# Nanobody mutations at a helical site on a DUF3572 protein

The site on the target, a DUF3572 domain-containing protein from Rhodospirillales, posed a problem of mixed chemistry. Its largely helical surface placed aliphatic side chains, which favor burial, beside polar and charged groups, which need water or a hydrogen-bonding partner. All structures and binding outcomes described here were computed, not measured.

Target sequence: MDPFKTYEPKPRPVAMKMTPGDAETIALQVVAWIIGDDTMRDRFISITGCGADDLRNRIDQPAFLGSVLDFLLADESSVLAFADHVGLPPDVAMMARAKLPGWSAPN

Starting nanobody sequence: QVQLVESGGGPVEAGGSLRLSCAASGRTFNIILMAWFRQAPGKEREFLSVLIGDGFLLSIADSVKGRFTMSRDPAKITVYLQMNGLKPEDTAVYYCAAIRPFRRISLTSESSYDDWGQGTQVTVSS

In silico complex, binder last:
């Protein structure tokens, strides 16, 4: 008998250390925001050529998730809008980008 | 904490249809992915489908593709599993699950999901 299987891990400080899994989750939040907003969705398709089938085939690929963050990070007003939407600091998207494949430091 | 409550299960004849619901309550603002799994007697939990955001279907298992459809009510955190053409091998407990942010993501692995409902029984008679 094991009467104590419950324990709560301490909340992980997001701002101090971001894992690749954390970065994938942030990128998925960006995807959800893009596809849920008519203007952002249309821009995403227009700029990237990524339609619904491409999204389904690639969404679990870390390199694709990095490219979604690249799309977001190309426009500062979009970065601010996303951060406001999810209630997170504006630098979270760049922190997440750095943890996913294909990242290179901006000039 | 998020609470997930499945409903809509029950007995059904082969060839029939059922619609399952999963209502989320509590701290739901962080839910980005919601999924359906099932567990038949003596088997491991099987991934069925997952959607993101307001109802964009990301994946559906080949075993149910064409017969099952997952959707979401855009006005609330409630997802549905429409099951058509039911067969006796679909008999199982059906579970709803959710991923919270800041977790490693493997969309079809049950270990990626932190929040689960109690399950709803579906029994398909021949």
């Amino acid at each position: 008998m094991d009467p104590f299987k419950t324990y709560e891990p301490k909340p992980r400080p997001v701002a101090m250390k971001m894992t690749p899994g954390d970065a994938e989750t942030i990128a998925l939040q960006v995807v959800a925001w893009i596809i849920g907003d008519d203007t952002m969705r249309d821009r995403f398709i227009s700029i990237t050529g990524c339609g619904a089938d491409d999204l389904r085939n690639r969404i679990d690929q870390p390199a694709f998730l990095g490219s979604v963050l690249d799309f977001l990070l190309a426009d500062e007003s979009s970065v601010l809008a996303f951060a406001d939407h999810v209630g997170l600091p504006p630098d979270v998207a760049m922190m997440a980008r750095a943890k996913l494949p294909g990242w290179s430091a901006p000039n | 904490q998020v609470q997930l409550v499945e409903s809509g299960g029950g007995p059904v004849e082969a060839g029939g249809s059922l619609r399952l619901s999963c209502a989320a309550s509590g701290r739901t603002f962080n839910i980005i992915l919601m999924a359906w799994f099932r567990q038949a007697p003596g088997k491991e939990r099987e991934f069925l489908s997952v959607l993101i955001g307001d109802g964009f279907l990301l994946s559906i298992a080949d075993s149910v593709k064409g017969r099952f459809t997952m959707s979401r009510d855009p006005a609330k955190i409630t997802v549905y599993l429409q099951m058509n053409g039911l067969k006796p091998e679909d008999t199982a407990v059906y579970y709803c699950a959710a991923i919270r942010p800041f977790r490693r993501i493997s969309l079809t692995s049950e270990s990626s999901y932190d929040d689960w409902g109690q399950g709803t029984q579906v029994t398909v008679s021949s």

Residues were numbered sequentially along each chain, without an antibody numbering scheme. At the start, binder I32 in CDR1 lay against target T25, L28 and Q29. CDR2 covered a mostly nonpolar patch that included target V31, A32, I35, L55 and I59, while the CDR3 backbone hydrogen-bonded to target T25. Each trial mutated the running best, initially this design.

## 1. R104→H

The R104→H mutation in CDR3 was predicted to preserve affinity. The arginine had only grazed target G21, and the shorter, mostly neutral histidine only grazed target E24. Neither appeared to contribute much in this design, and the running best was unchanged.

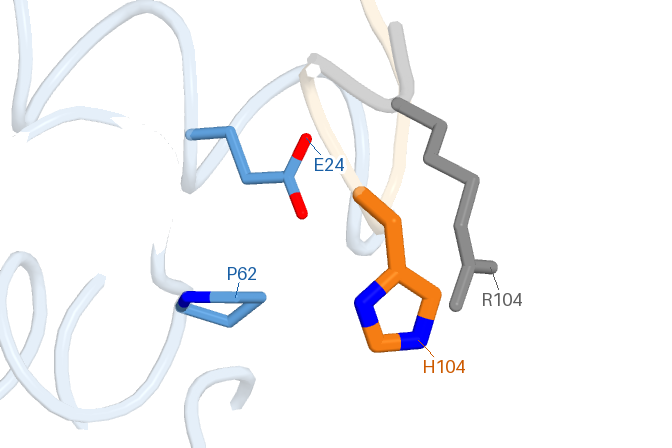
R104→H near target E24 and P62, with the old binder overlaid on the new pose; close-ups show old side chains in gray, new ones in orange and target residues in blue. Each close-up shows one of several predicted models, with close polar atoms joined by dashes; the text goes by what most predictions agree on, which may be fewer bonds.

## 2. G53→L, F56→Y and R104→I

Together, G53→L and F56→Y in CDR2 and R104→I in CDR3 greatly impaired predicted binding and were discarded. The variant could not be placed reliably on the target. Binder G53 had sat at the edge of target A32, and binder F56 had rested on target I35, A52, L55 and R56. Crowding by leucine or a poorly accommodated tyrosine hydroxyl was plausible, but no single mutation could be blamed.

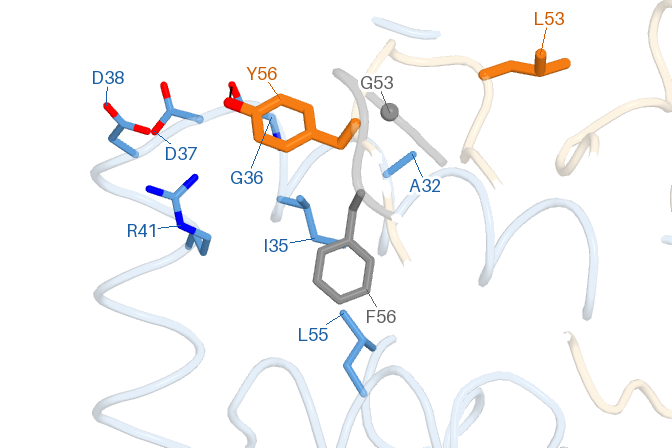
G53→L and F56→Y with target A32, I35, R41 and L55.

## 3. I52→A

Predicted binding after I52→A in CDR2 was far weaker, and the mutation was dropped. The isoleucine had covered target V31 and A32, whereas the alanine variant had no dependable pose. Cutting the side chain to a methyl group probably removed hydrophobic contact needed to seat the loop.

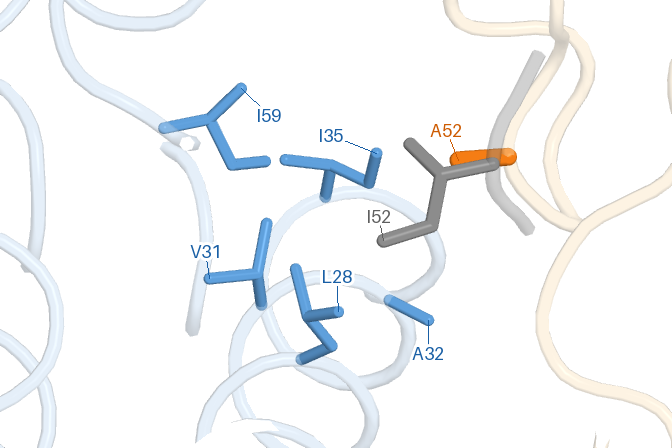
I52→A overlaid on the earlier pose, with target L28, V31, A32, I35 and I59.

## 4. P101→Y, F102→A and I105→V

With P101→Y, F102→A and I105→V in CDR3, the modelled interaction was greatly reinforced, and this variant became the running best. Binder Y101 brushed target T25, much as the proline had brushed T25 and Q29. Binder F102 had lain against target D22; the alanine instead met E24 and T25 and kept the backbone hydrogen bond to T25. Binder residue 105 shifted from target L28 to E24. Smaller side chains and the loss of a rigid proline may have let the loop settle differently, although this trial did not separate their effects.

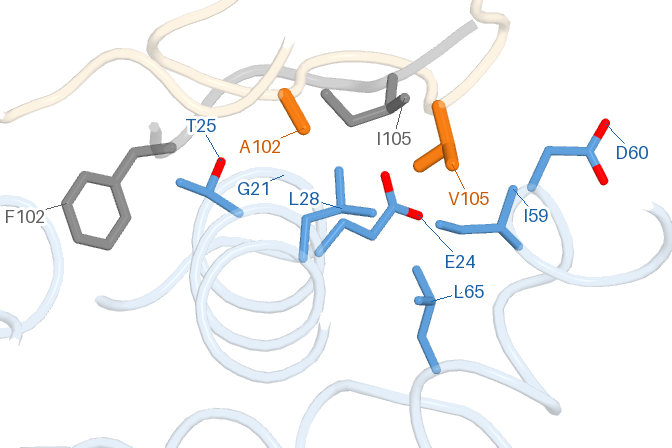
F102→A and I105→V with target E24, T25 and L28, the old binder overlaid on the new pose.

## 5. D114→N

Prediction placed D114→N above the running best, and it was carried forward. Neither side chain at this CDR3 position made a stable contact with the target. Elsewhere, binder Y101 gained packing against target T25 as binder A102 lost it. Removing a negative charge may have adjusted the loop or eased repulsion from acidic target residues, but direct contacts did not explain the gain.

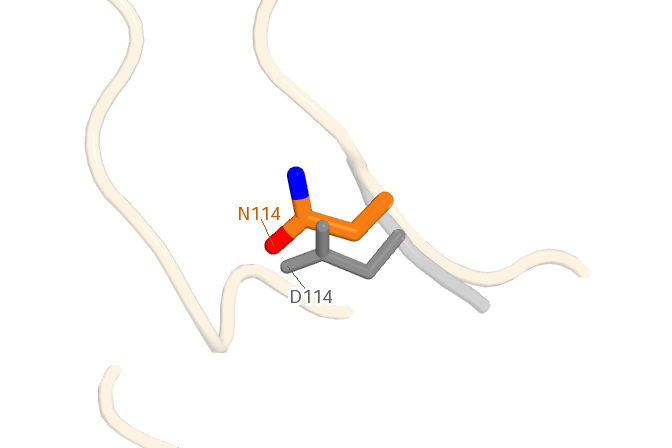
D114→N, with no target residue close enough to be drawn.

## 6. N30→S

The N30→S variant was computed to be affinity-neutral and was not retained. Neither residue at this CDR1 position engaged the target consistently, so exchanging one small polar group for another probably left the interface alone.

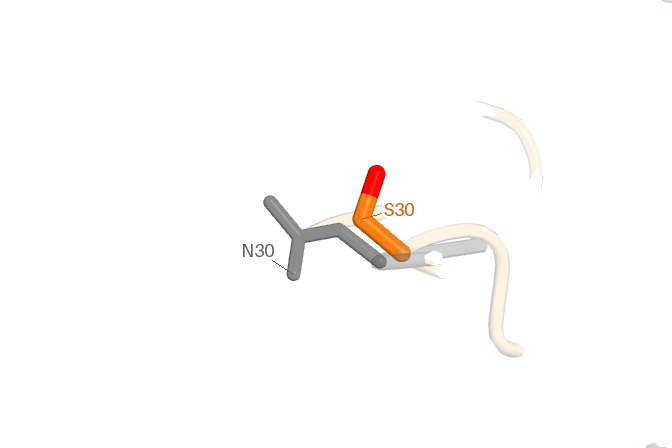
N30→S, with no target residue near enough to show.

## 7. Y101→P

Restoring proline with Y101→P severely impaired predicted binding, so tyrosine stayed. In the running best, this tyrosine hydrogen-bonded to target T19 and D22, including the D22 backbone, and lay against G21, D22 and T25. Proline kept only T25. Binder A102 also lost target E24, although binder L107 gained D60. The reversion implicated Y101 in the gain of trial 4.

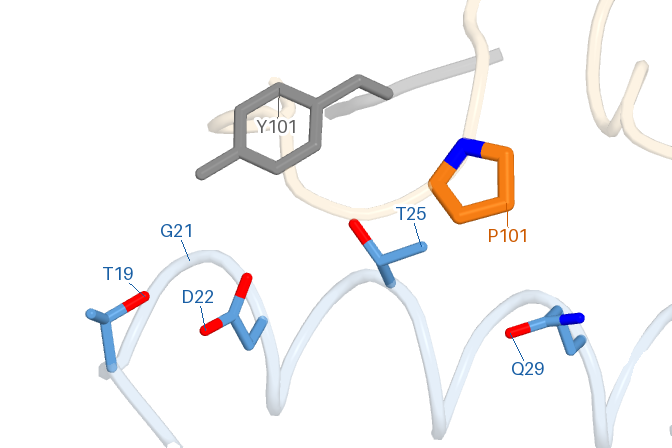
Y101→P with target T19, G21, D22, T25 and Q29.

## 8. Y101→F

Expected binding after Y101→F was about the same, and the running best stood. Phenylalanine rested on target T25 but lost the hydrogen bonds to T19 and D22 and the packing on G21 and D22. The hydroxyl therefore seemed dispensable, perhaps because these polar groups could bond to water instead.

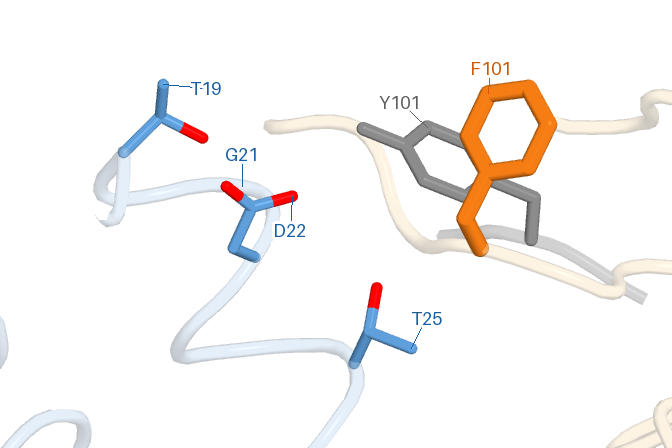
Y101→F with target T19, G21, D22 and T25.

## 9. Y101→G

Y101→G sharply undermined the modelled interaction and was rejected. Of the tyrosine's contacts, glycine kept just a faint touch on target T25, and binder A102 again lost target E24. Since both rigid proline and flexible glycine fared poorly while phenylalanine sufficed, an aromatic ring probably helped hold this part of CDR3 in position.

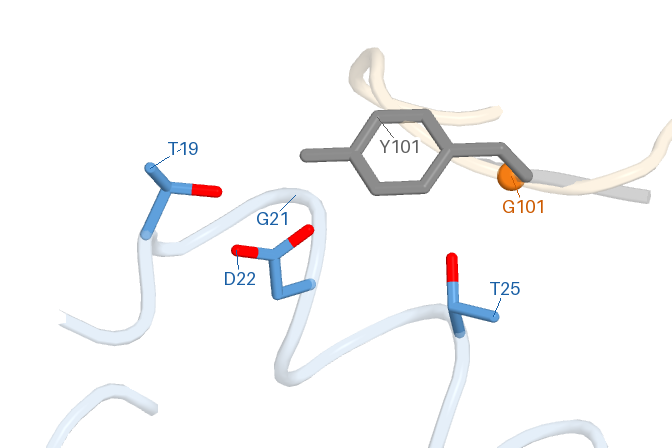
Y101→G with target T19, G21, D22 and T25.

## 10. G53→Y, A102→L and L107→I

The combination of G53→Y in CDR2 with A102→L and L107→I in CDR3 was predicted to fall far below the running best and was set aside. No credible pose emerged. Previously, binder G53 had skimmed target A32, binder A102 had contacted target E24 and T25, and binder L107 had skimmed target I59. Enlarging either small residue could have caused crowding. As in trial 2, a bulky residue 53 accompanied loss of the pose, but its effect was not isolated.

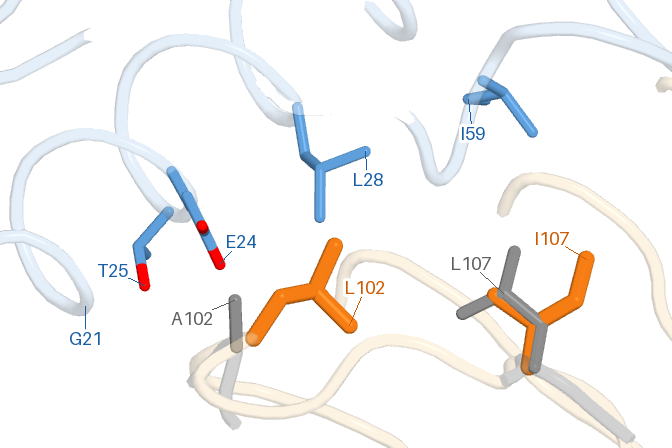
A102→L and L107→I overlaid on the earlier pose, with target E24, T25, L28 and I59.

## 11. I99→L

The I99→L mutation in CDR3 was predicted to enhance affinity and joined the running best. Isoleucine had made no lasting target contact, while leucine just reached target L28. Moving the branch point away from the backbone may have improved the nonpolar fit or the loop's shape, since so light a contact hardly explained the gain alone.

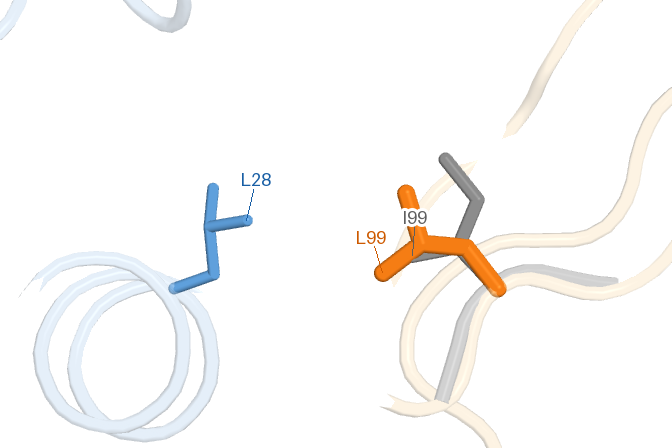
I99→L with target L28.

## 12. I52→V, F56→L and R103→F

Jointly, I52→V and F56→L in CDR2 and R103→F in CDR3 impaired predicted binding and were not kept. Binder V52 exchanged target V31 for I35 while retaining A32. Binder L56 held target I35 and L55 but lost A52 and R56. Residue 103 stayed peripheral, brushing target E24 before and both G21 and E24 afterward. Binder L58 gained target R56 and binder L107 gained target I59, yet the smaller CDR2 side chains may have filled the patch less well.

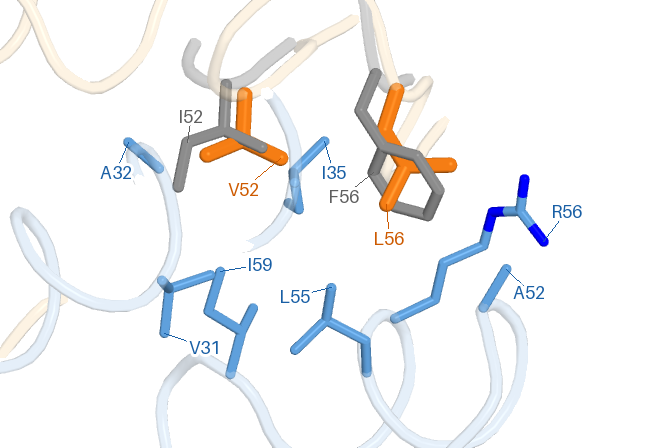
I52→V and F56→L with target V31, A32, I35, A52, L55 and R56.

## 13. R104→K

Computed binding after R104→K was essentially unchanged, and arginine remained. In the current running best, binder R104 lay against target P20, E24 and P62 and formed a salt bridge with E24. Lysine kept the charge but scarcely reached E24. Like the histidine result in trial 1, this suggested that the design depended little on this arginine.

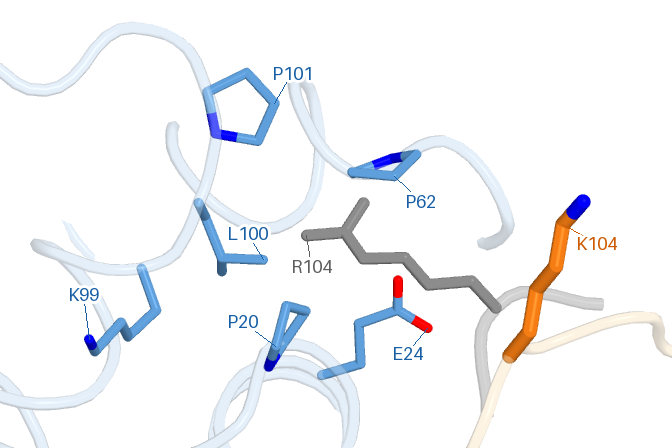
R104→K with target P20, E24 and P62.

## 14. Y101→P

Repeated with L99 present, Y101→P greatly undermined the predicted interaction and was again rejected. Tyrosine now only brushed target T25, and proline actually packed against it, so contacts at this position did not explain the loss. Binder A102 once more lost target E24, supporting an indirect role for the ring in positioning its neighbor.

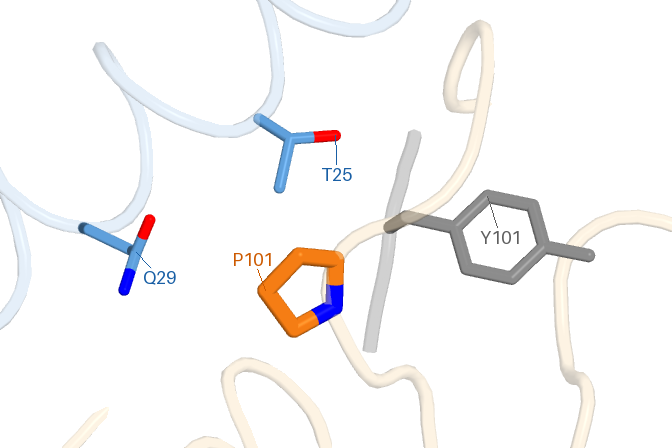
Y101→P with target T25 and Q29.

## 15. I32→E

Prediction ranked I32→E in CDR1 far below the running best, which was retained. Isoleucine had covered target L28 and Q29. Glutamate met target Q29 and A32 instead, while binder L33 took up the L28 contact. Placing a carboxylate against this largely nonpolar helix face probably cost hydration without supplying a charged partner.

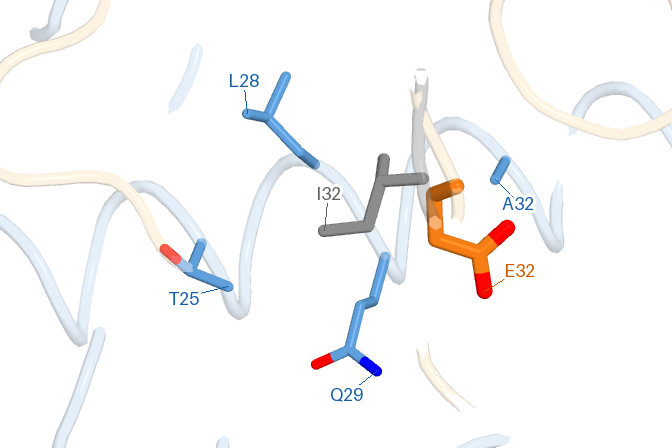
I32→E with target T25, L28, Q29 and A32.

## 16. I52→L, F56→L and Y101→G

The variant carrying I52→L, F56→L and Y101→G was predicted to have much lower affinity and was discarded. Binder L52 traded target V31 for I35 and kept A32, while binder L56 again lost target A52 and R56. Binder D54 gained contact with target I35. Glycine, like tyrosine, only grazed target T25, but binder A102 lost E24. Because Y101→G alone had caused a large loss in trial 9, the cost of the two leucines remained uncertain.

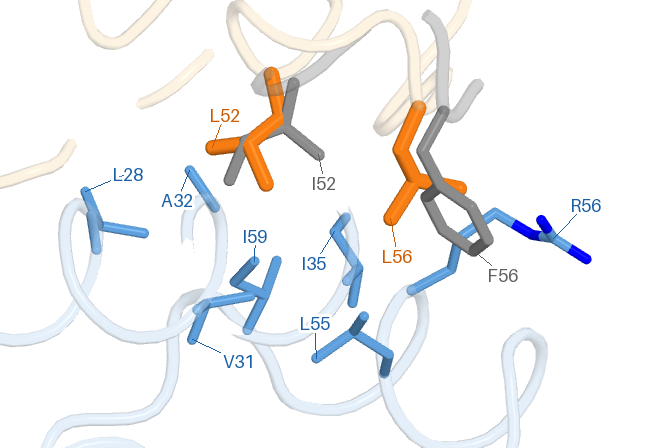
I52→L and F56→L with target V31, A32, I35, L55 and R56.

## 17. L58→Y

L58→Y in CDR2 markedly impaired predicted binding and was not adopted. Leucine had rested on target I59, whereas tyrosine only skimmed target R56. Binder F56 moved from target R56 to R41, and binder L57 lost its backbone hydrogen bond to R56. New contacts of binder L57 with target L55 and binder L107 with target I59 did not compensate. The larger ring probably displaced the loop.

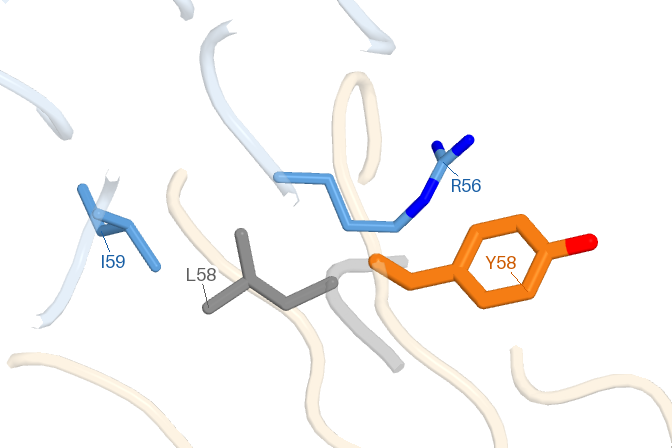
L58→Y with target R56 and I59.

## Final design and site requirements

The best design came from trial 11 and carried I99→L, P101→Y, F102→A, I105→V and D114→N. It had a confidently modelled interface and far stronger predicted binding than the start.

Final nanobody sequence: QVQLVESGGGPVEAGGSLRLSCAASGRTFNIILMAWFRQAPGKEREFLSVLIGDGFLLSIADSVKGRFTMSRDPAKITVYLQMNGLKPEDTAVYYCAALRYARRVSLTSESSYNDWGQGTQVTVSS

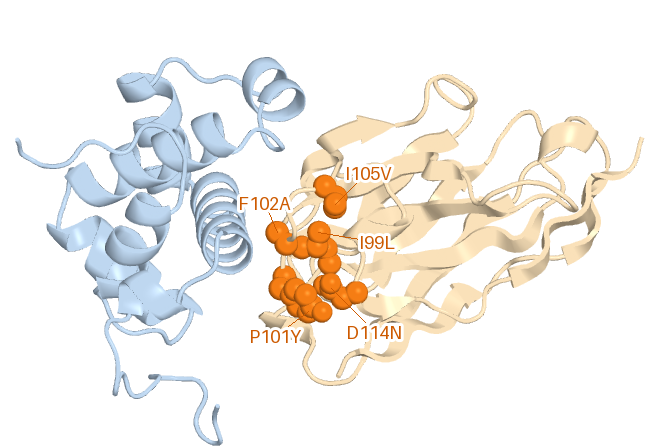
The final complex, with the target pale blue, the binder pale orange and side chains that differ from the start as orange spheres.

The predictions favored a close nonpolar fit across the target's helices: binder I32 on target L28 and Q29, binder I52 on target V31 and A32, and binder L58 on target I59. Binder F56 spanned target I35, A52, L55 and R56, although it was replaced only alongside other mutations. Backbone hydrogen bonds joined binder L57 to target R56 and binder A102 to target T25.

In CDR3, the predictions favored an aromatic residue at 101, leucine at 99 and neutral asparagine at 114. Binder A102 lay against target E24 and binder L107 against target D60, but neither was tested alone. The Y101 hydroxyl and the R104 salt bridge to target E24 appeared dispensable. The models disfavored glutamate at binder position 32, alanine at 52, tyrosine at 58, and proline or glycine at 101, while bulk at 53 or 102 remained suspect on the evidence of combined mutations only.